# Substitutions in an antibody Fv against a Lactobacillus N-acetyltransferase

The starting design was an antibody Fv modelled against an N-acetyltransferase from Lactobacillus, with its light chain on a helical surface and its heavy chain on neighbouring strands and loops. All structures and binding outcomes here were predicted by computer, not measured in a laboratory.

Target sequence: MYNPQDPHQFFETYDNNDVLVCRWTMDQIDRKDGTVWVMNHFFFVPTEDSKKSMPRLLDDEMDTVLDIAKESGYPIWPLDPLIIDYFEKHPEFHQIWYHRPFKR

Starting design: VH: QVQLVQSGAEVKKPGASVKVSCKGSGYTFTDYTMHWVRQAPGQRLEWIGEIDPEIGLANYNQKFKGRVTLTVDISASTAYMELSSLRSEDTAVYYCARGNEPYRPKGGLAVWGQGTLVTVSS VL: DVVMTQSPLSLPVTPGEPASISCRSSQSLELLYGSIWLNWYLQKPGQSPQLLIYGASNRASGVPDRFSGSGSGTDFTLKISRVEAEDVGVYYCMQNNVPPHTFGQGTKVEIK

Backbone model:
């Protein structure tokens, strides 16, 4: 659950059987050009069922990320490979991407 | 010209520590993650760890956990790798290397230092 | 740890002929939306490694177009369309999808 007073956000999602499906973090870090949310860790528990639902699950988790970025006014610095992969493929995240790389 | 210049060769006894420096020039030092990689004689390259210079966030190869410390001195544009409790199998050339893109997007290690030979012998 | 396995380990070549180096990972290097963080390096005799290919198929700045990378999943290939004398050295693949980042054993390319 998002707590705007806590610079260290931790999220877990469970399936209908209370089995962990994913966990991930967002941490506020002060850079020289402003405060950012760092996403350095995203853990996804691979199962037969979760593999089929992973794109939808990621969309739901990233909606939360987008909402947090809008509410806080801080951009997202994606460092986890899965999150970078997601951001590259979803243009609505480009405006909140801290120092998004230019296409070369 | 982007450059990474490392400190000179070292000879150490088992149980000692070594601290290798890596000075970056020709780029904004704090924008790029610094990596450390070693190569024992005749062996493959081995990743030691990485550090973000601005915030000091470091990730280590678990093989070296407890023996390696990565640090930076931003004002000197210099990264350091300290390896403690040295053993003869730590004899290797130690490299610093910088990624090919800032802010840790996907990419390879595009800029390498010249290497620092560390010899551990009794 | 993700194990990277190269084949062949020694590759004698004749200048002007093609060469091909295989790299196989112990687990898939494809992220969900298709990103692959697989790199190729050349270490010439007495030198530091130099980046040739990143992201499985992207040539690094200044790398001649005779070098190409391909592959997906667990199987990756570096090709040299026409080997030149300056191409001798040890070639390494590397993954940086999953820490710790790991290298292959190396493939020594030399003129026969």
């Amino acid at each position: 659950m998002y707590n705007p007073q806590d610079p260290h956000q931790f999220f877990e999602t469970y399936d209908n059987n209370d089995v962990l499906v994913c966990r991930w973090t967002m941490d506020q870090i002060d850079r020289k050009d402003g405060t950012v949310w760092v996403m350095n860790h995203f853990f996804f528990v691979p199962t037969e069922d979760s593999k089929k639902s992973m794109p939808r699950l990621l969309d739901d988790e990233m909606d939360t990320v987008l909402d947090i970025a809008k509410e806080s006014g801080y951009p997202i610095w994606p460092l986890d490979p899965l999150i970078i992969d997601y951001f590259e493929k979803h243009p609505e995240f480009h405006q909140i991407w801290y120092h998004r790389p230019f296409k070369r | 010209q982007v450059q990474l210049v490392q400190s000179g060769a070292e000879v150490k006894k088992p149980g000692a520590s070594v601290k290798v420096s890596c000075k970056g020039s020709g780029y904004t030092f704090t924008d790029y993650t610094m990596h450390w990689v070693r190569q024992a004689p005749g062996q493959r390259l081995e990743w030691i760890g990485e550090i973000d210079p601005e915030i000091g966030l470091a990730n280590y190869n678990q093989k070296f956990k407890g023996r390696v410390t990565l640090t930076v001195d931003i004002s000197a544009s210099t990264a350091y790798m300290e390896l403690s409790s040295l053993r003869s199998e730590d004899t290797a050339v130690y490299y610093c290397a910088r990624g090919n893109e800032p802010y840790r997007p996907k990419g390879g290690l595009a800029v390498w230092g010249q290497g620092t030979l560390v010899t551990v012998s009794s | 740890d993700v194990v990277m396995t190269q084949s062949p380990l020694s590759l004698p070549v004749t200048p002007g002929e093609p060469a091909s180096i295989s790299c196989r990972s112990s687990q898939s290097l494809e992220l969900l939306y298709g990103s692959i963080w697989l790199n190729w390096y050349l270490q010439k005799p007495g030198q530091s490694p130099q980046l040739l290919i990143y992201g499985a198929s992207n040539r690094a700045s200044g790398v001649p177009d005779r070098f190409s990378g391909s592959g997906s999943g667990t199987d990756f290939t570096l090709k040299i369309s026409r080997v030149e004398a300056e191409d001798v050295g040890v070639y390494y693949c590397m993954q940086n999808n999953v820490p710790p980042h790991t290298f292959g054993q190396g493939t020594k390319v030399e003129i026969k």

The prefixes H: and L: mark the binder's heavy and light chains, and unprefixed residues belong to the target. Numbering is sequential along each chain.

CDR-L1 gathered around Asp85, hydrogen-bonding to it through the backbones of L:Leu32, L:Tyr33 and L:Ser35, while L:Leu31 and L:Trp37 lay against Pro81. In CDR-H3, H:Tyr103 reached Trp77, Tyr98 and His99. Acidic residues in CDR-H1 and CDR-H2 paired with Arg31 and Lys32. Each candidate was made from the incumbent, the best design so far, and compared with it.

## Candidate 1: H:Asp52Leu

Leucine replaced H:Asp52, which formed a salt bridge from CDR-H2 to Arg31. The candidate ranked about the same and was not kept. The leucine settled against Trp77 and Leu79, while nearby polar contacts with Lys32 disappeared. Hydrophobic packing may have offset the lost charge pairing.

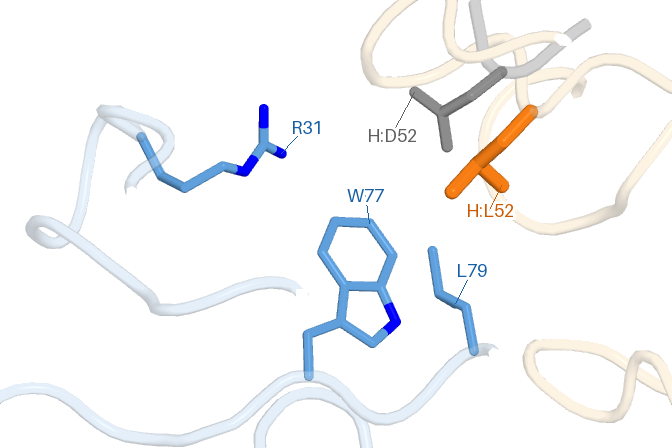
H:Asp52Leu with Arg31, Trp77 and Leu79, showing the old side chain in gray, the new in orange and target residues in blue. Dashes in these pictures mark polar contacts in a single prediction; the text goes by what most predictions agree on, which may be fewer bonds.

## Candidate 2: H:Thr28Pro and L:Leu31Gly

H:Thr28 in CDR-H1, which grazed Lys32, became proline, and L:Leu31, which rested on Pro81 and Asp85, became glycine. The pair ranked lower and was dropped. No reliable pose emerged, so lost leucine packing and altered loop shape both remained possible causes.

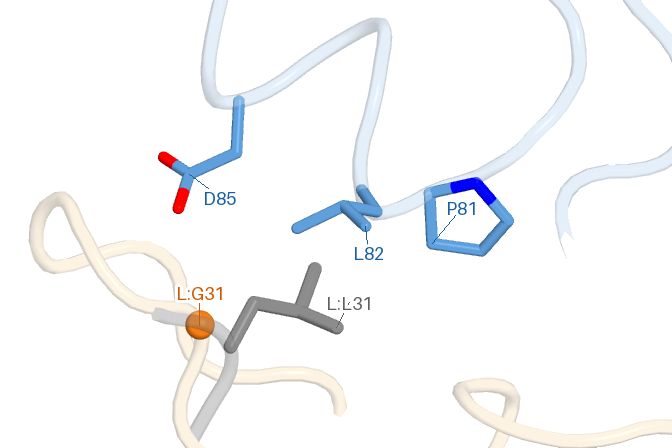
L:Leu31Gly with Pro81, Leu82 and Asp85.

## Candidate 3: H:Tyr103Ile and H:Arg104Lys

Isoleucine replaced H:Tyr103, which packed against Tyr98 and His99 and made a backbone hydrogen bond to Trp77. Lysine replaced H:Arg104, which brushed Ile84. This was a poorer predicted binder, and the incumbent stood. Its placement was uncertain, but a branched side chain may have been an inadequate substitute for the flat ring.

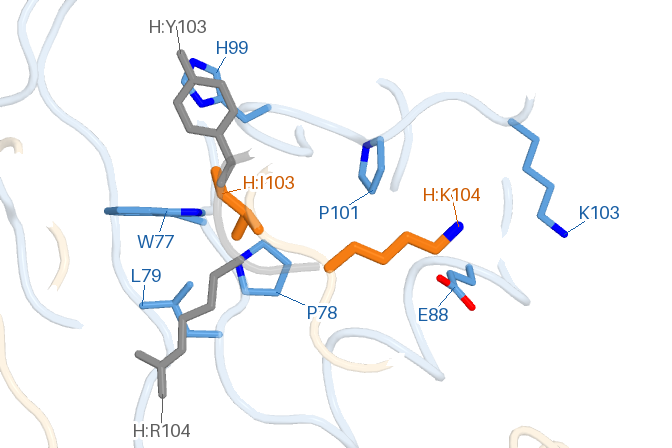
H:Tyr103Ile and H:Arg104Lys with target residues including Trp77, His99 and Pro101.

## Candidate 4: L:Ser35His

L:Ser35, hydrogen-bonded to Asp85 and Glu88, became histidine. The candidate underperformed in silico and was set aside. It gave no dependable pose, though the larger ring plausibly crowded the loop's close approach to Asp85.

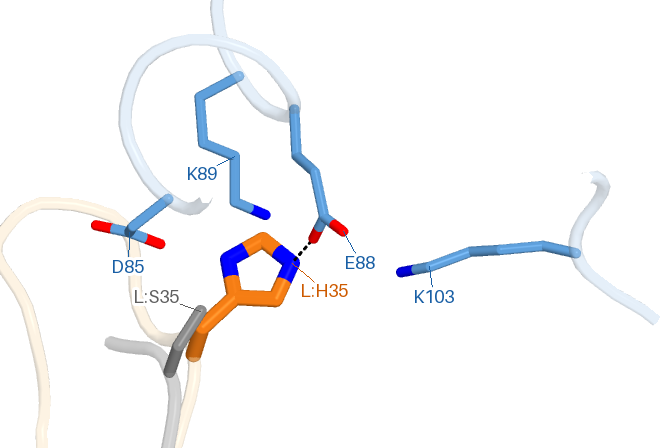
L:Ser35His with Asp85, Glu88, Lys89 and Lys103.

## Candidate 5: L:Trp37Val

Valine replaced L:Trp37, which covered Pro81 and Ile84. The design ranked worse and was discarded. Its contacts could not be assigned confidently, but valine was probably too small to cover the same nonpolar patch.

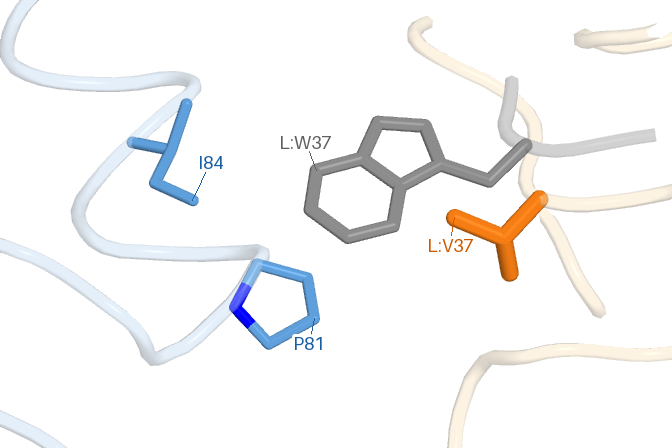
L:Trp37Val with Pro81 and Ile84.

## Candidate 6: H:Tyr103Lys and H:Arg104Lys

Lysines replaced both H:Tyr103, beside Trp77, Tyr98 and His99, and H:Arg104, at the edge of Ile84. The candidate ranked lower, leaving the incumbent in place. Its pose was unresolved. Loss of the aromatic ring could explain this result and candidate 3, although both also carried H:Arg104Lys.

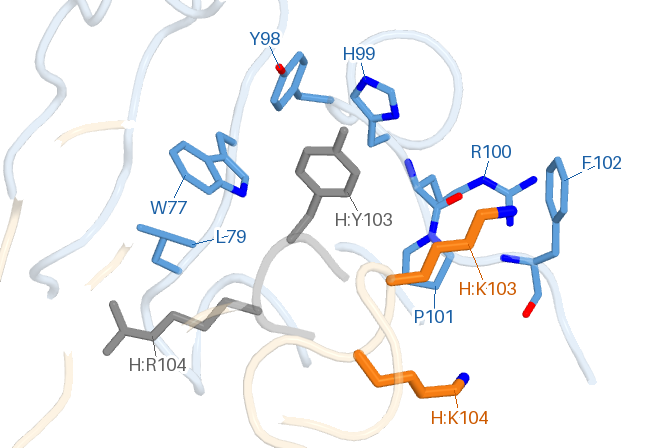
H:Tyr103Lys and H:Arg104Lys laid onto the incumbent's pose, near Trp77, Tyr98, His99 and Pro101.

## Candidate 7: H:Glu54Ser

Serine replaced H:Glu54 in CDR-H2, which formed a salt bridge with Arg31 and a hydrogen bond to the Lys32 backbone. The ranking was essentially unchanged, and the incumbent stayed. Serine hydrogen-bonded to Arg31, which gained a salt bridge with H:Asp31 and lost that with H:Asp52. This polar region seemed able to trade partners at little cost.

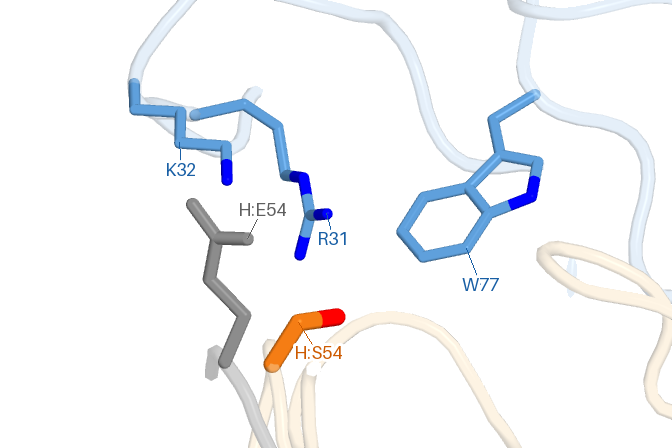
H:Glu54Ser with Arg31, Lys32 and Trp77.

## Candidate 8: L:Tyr33Phe

L:Tyr33, nestled among Asp85, Tyr86, Lys89 and His90, became phenylalanine. The candidate ranked about level and was not adopted. Phenylalanine kept those contacts, including the backbone hydrogen bond to Asp85, and also reached Leu58, suggesting that the hydroxyl contributed little.

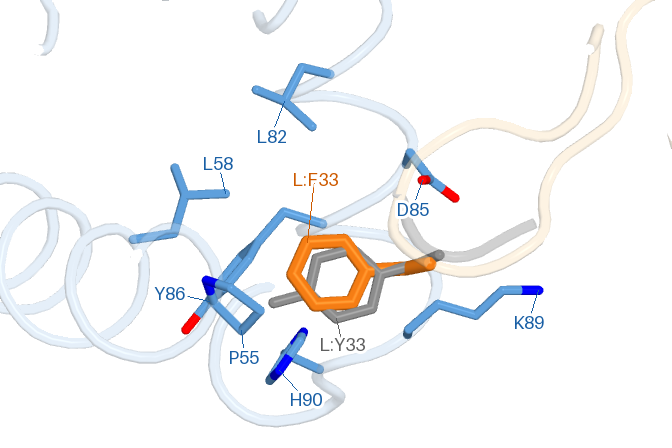
L:Tyr33Phe with target residues including Leu58, Asp85, Tyr86, Lys89 and His90.

## Candidate 9: L:Leu32Val and L:Asn97Leu

Valine replaced L:Leu32, which leaned on Met54 and Pro55, and leucine replaced L:Asn97 in CDR-L3, which only skimmed Pro81. The result was a better predicted binder and became the incumbent.

L:Leu97 packed against Pro81, while L:Val32 gave up packing but kept its backbone bond to Asp85. The L:Gly34 backbone also bonded to Asp85, and L:Ser35 lost its bond to Glu88. Fuller nonpolar cover of Pro81 may have helped, but neither substitution was tested alone.

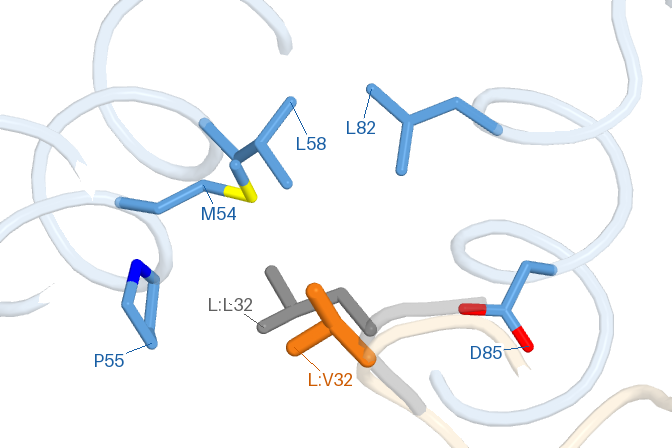
L:Leu32Val with Met54, Pro55, Leu58, Leu82 and Asp85.

## Candidate 10: H:Glu54Ser

In the new incumbent, serine again replaced H:Glu54, which still engaged Arg31 and the Lys32 backbone. The candidate performed comparably in silico, so glutamate remained. Serine and the H:Thr30 backbone hydrogen-bonded to Arg31, perhaps compensating for the salt bridges lost by H:Glu54 and H:Asp31.

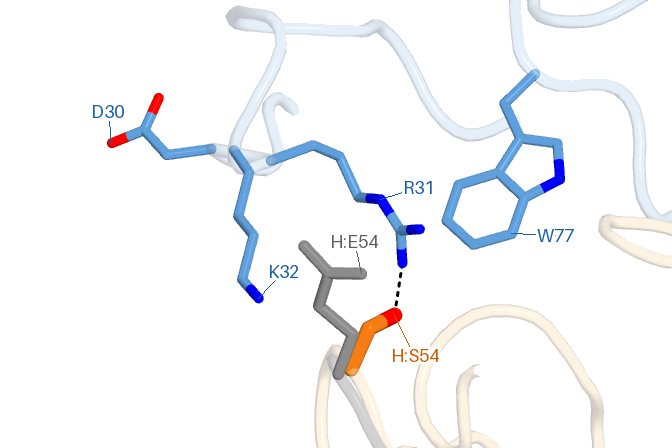
H:Glu54Ser with Asp30, Arg31, Lys32 and Trp77.

## Candidate 11: H:Arg104Ser

H:Arg104, now lying against Pro101, was shortened to serine. This candidate ranked far higher and took over as incumbent.

Serine made only glancing contact with Ile84 and Pro101, so new contacts did not explain the gain. One possibility was that a long, positive side chain had been unfavorable near the target's basic tail, which carries Arg100, Lys103 and Arg104. A smaller residue might also have let CDR-H3 settle more easily.

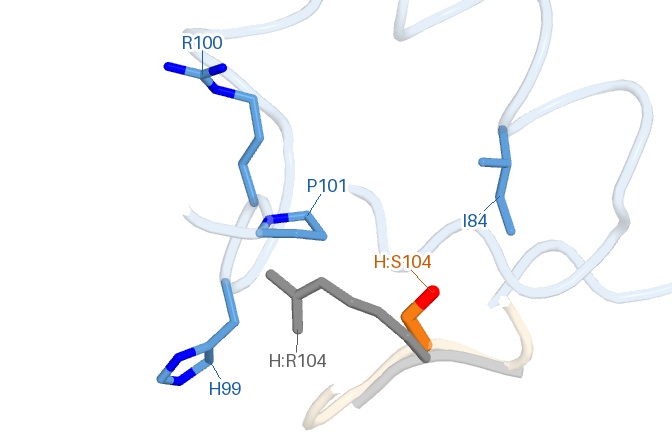
H:Arg104Ser with Ile84, His99, Arg100 and Pro101.

## Candidate 12: L:Leu31Asp and L:Ser35Glu

Acidic residues replaced L:Leu31, against Pro81 and Asp85, and L:Ser35, hydrogen-bonded to Asp85. The design was a far poorer predicted binder and was rejected. No trustworthy pose was obtained, but repulsion between the added carboxylates and Asp85 or Glu88 was a reasonable inference.

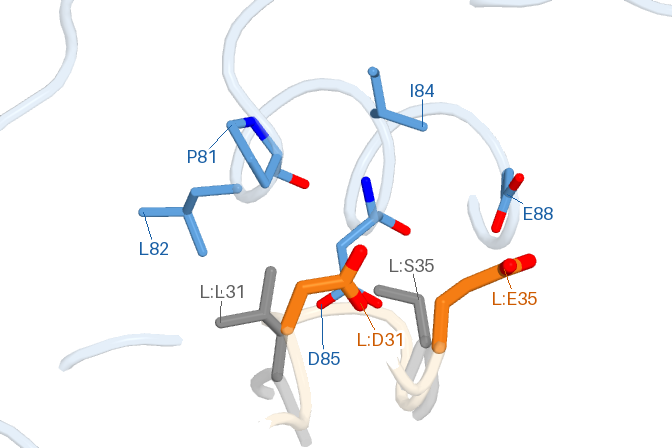
L:Leu31Asp and L:Ser35Glu laid onto the incumbent's pose, near Pro81, Asp85 and Glu88.

## Candidate 13: H:Tyr103Gln and L:Leu31His

Glutamine replaced H:Tyr103, which lay against Trp77, Tyr98 and His99, and histidine replaced L:Leu31, on Pro81 and Asp85. The pair ranked far worse and was not retained. The complex could not be placed with confidence. Both substitutions put more polar groups at packing sites, and either could have been responsible.

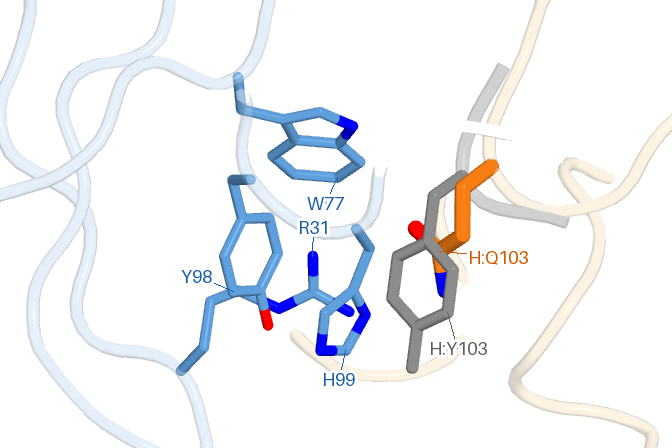
H:Tyr103Gln with Arg31, Trp77, Tyr98 and His99.

## Candidate 14: H:Asp52Trp and L:Val32Leu

Tryptophan replaced H:Asp52, the salt-bridge partner of Arg31. L:Val32, which in this incumbent touched Met54 and bonded to Asp85, reverted to leucine. The candidate outperformed the incumbent in silico and succeeded it.

H:Trp52 lay against Trp77 and Leu79, and L:Leu32 reached Pro55 while keeping the backbone bond. H:Glu54 lost its bond to Lys32. Since leucine at H:52 had reached the same patch without a gain, any benefit there may have needed the broader ring, but the reversion could also have contributed.

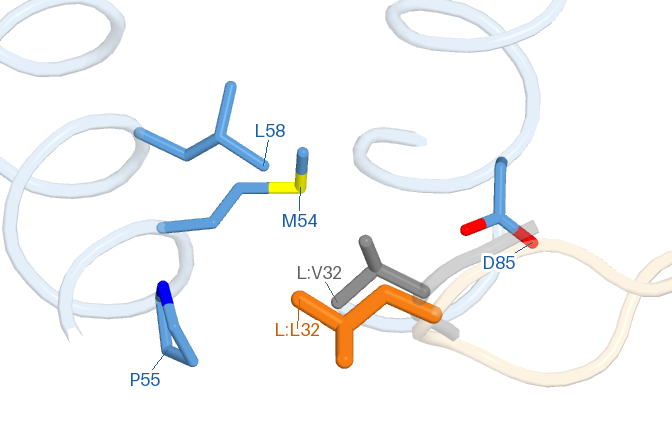
L:Val32Leu with Met54, Pro55, Leu58 and Asp85.

## Candidate 15: H:Lys106Phe

Phenylalanine replaced H:Lys106 in CDR-H3, which formed a salt bridge with Glu88. The ranking hardly moved, and lysine stayed. The ring rested against the target's Arg104, apparently exchanging one contact for another of similar value.

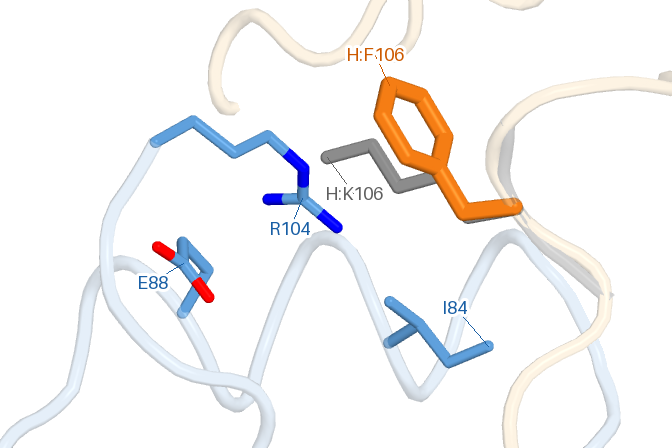
H:Lys106Phe with the target's Ile84, Glu88 and Arg104.

## Candidate 16: L:Leu31Asn and L:Leu32Gly

Asparagine replaced L:Leu31, on Pro81 and Asp85, and glycine replaced L:Leu32, which touched Pro55 and bonded to Asp85. The candidate ranked far lower, and the incumbent held.

L:Asn31 hydrogen-bonded to Asp85 and the Pro81 backbone, but L:Gly32 made no lasting contact. The backbones of L:Tyr33, L:Gly34 and L:Ser35 all released Asp85, which gained a salt bridge with H:Lys106. Together, the leucines had probably supported a loop shape that the new polar contacts could not make up for.

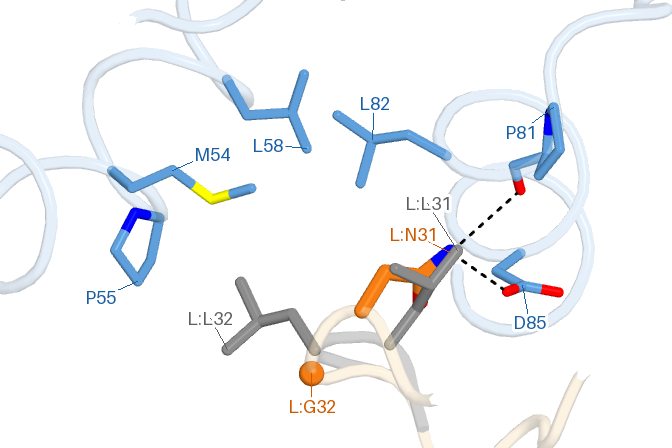
L:Leu31Asn and L:Leu32Gly with target residues including Pro55, Pro81, Leu82 and Asp85.

## The final design

Candidate 14 was the best overall and a far better predicted binder than the start. It carried H:Asp52Trp, H:Arg104Ser and L:Asn97Leu, and its interface was modelled with confidence.

Final design: VH: QVQLVQSGAEVKKPGASVKVSCKGSGYTFTDYTMHWVRQAPGQRLEWIGEIWPEIGLANYNQKFKGRVTLTVDISASTAYMELSSLRSEDTAVYYCARGNEPYSPKGGLAVWGQGTLVTVSS VL: DVVMTQSPLSLPVTPGEPASISCRSSQSLELLYGSIWLNWYLQKPGQSPQLLIYGASNRASGVPDRFSGSGSGTDFTLKISRVEAEDVGVYYCMQNLVPPHTFGQGTKVEIK

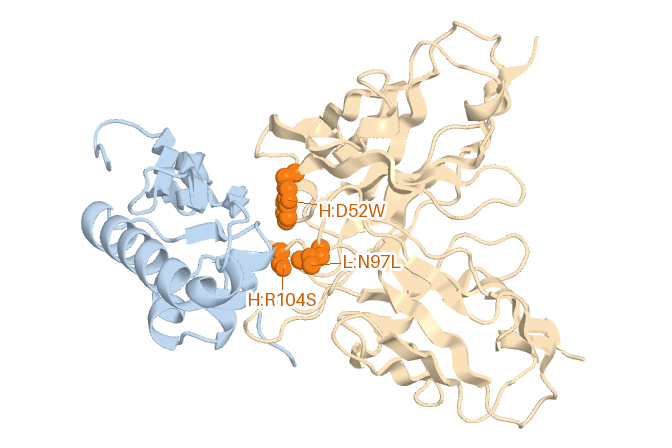
The final complex, with the target in pale blue, the binder in pale orange and side chains differing from the start as orange spheres.

## What this target wants from a binder

On the helical surface, the predictions favored a CDR-L1 backbone hydrogen-bonded to Asp85 from L:32 through L:35. The preferred loop had an aliphatic residue at L:32, either tyrosine or phenylalanine at L:33 and a small serine at L:35. Nonpolar L:Leu31, L:Trp37 and L:Leu97 surrounded Pro81.

In the heavy chain, they favored tyrosine at H:103 against Trp77, Tyr98 and His99, and serine over arginine at H:104, the only gain traced to a single substitution. The best design also placed a broad aromatic ring at H:52 over Trp77 and Leu79. The salt bridges from H:54 and H:106 appeared replaceable.

The predictions argued against shrinking L:Trp37 or enlarging L:Ser35. Paired substitutions further cautioned against acidic groups facing Asp85, glycine or polar residues in place of the CDR-L1 leucines, and loss of the ring at H:103.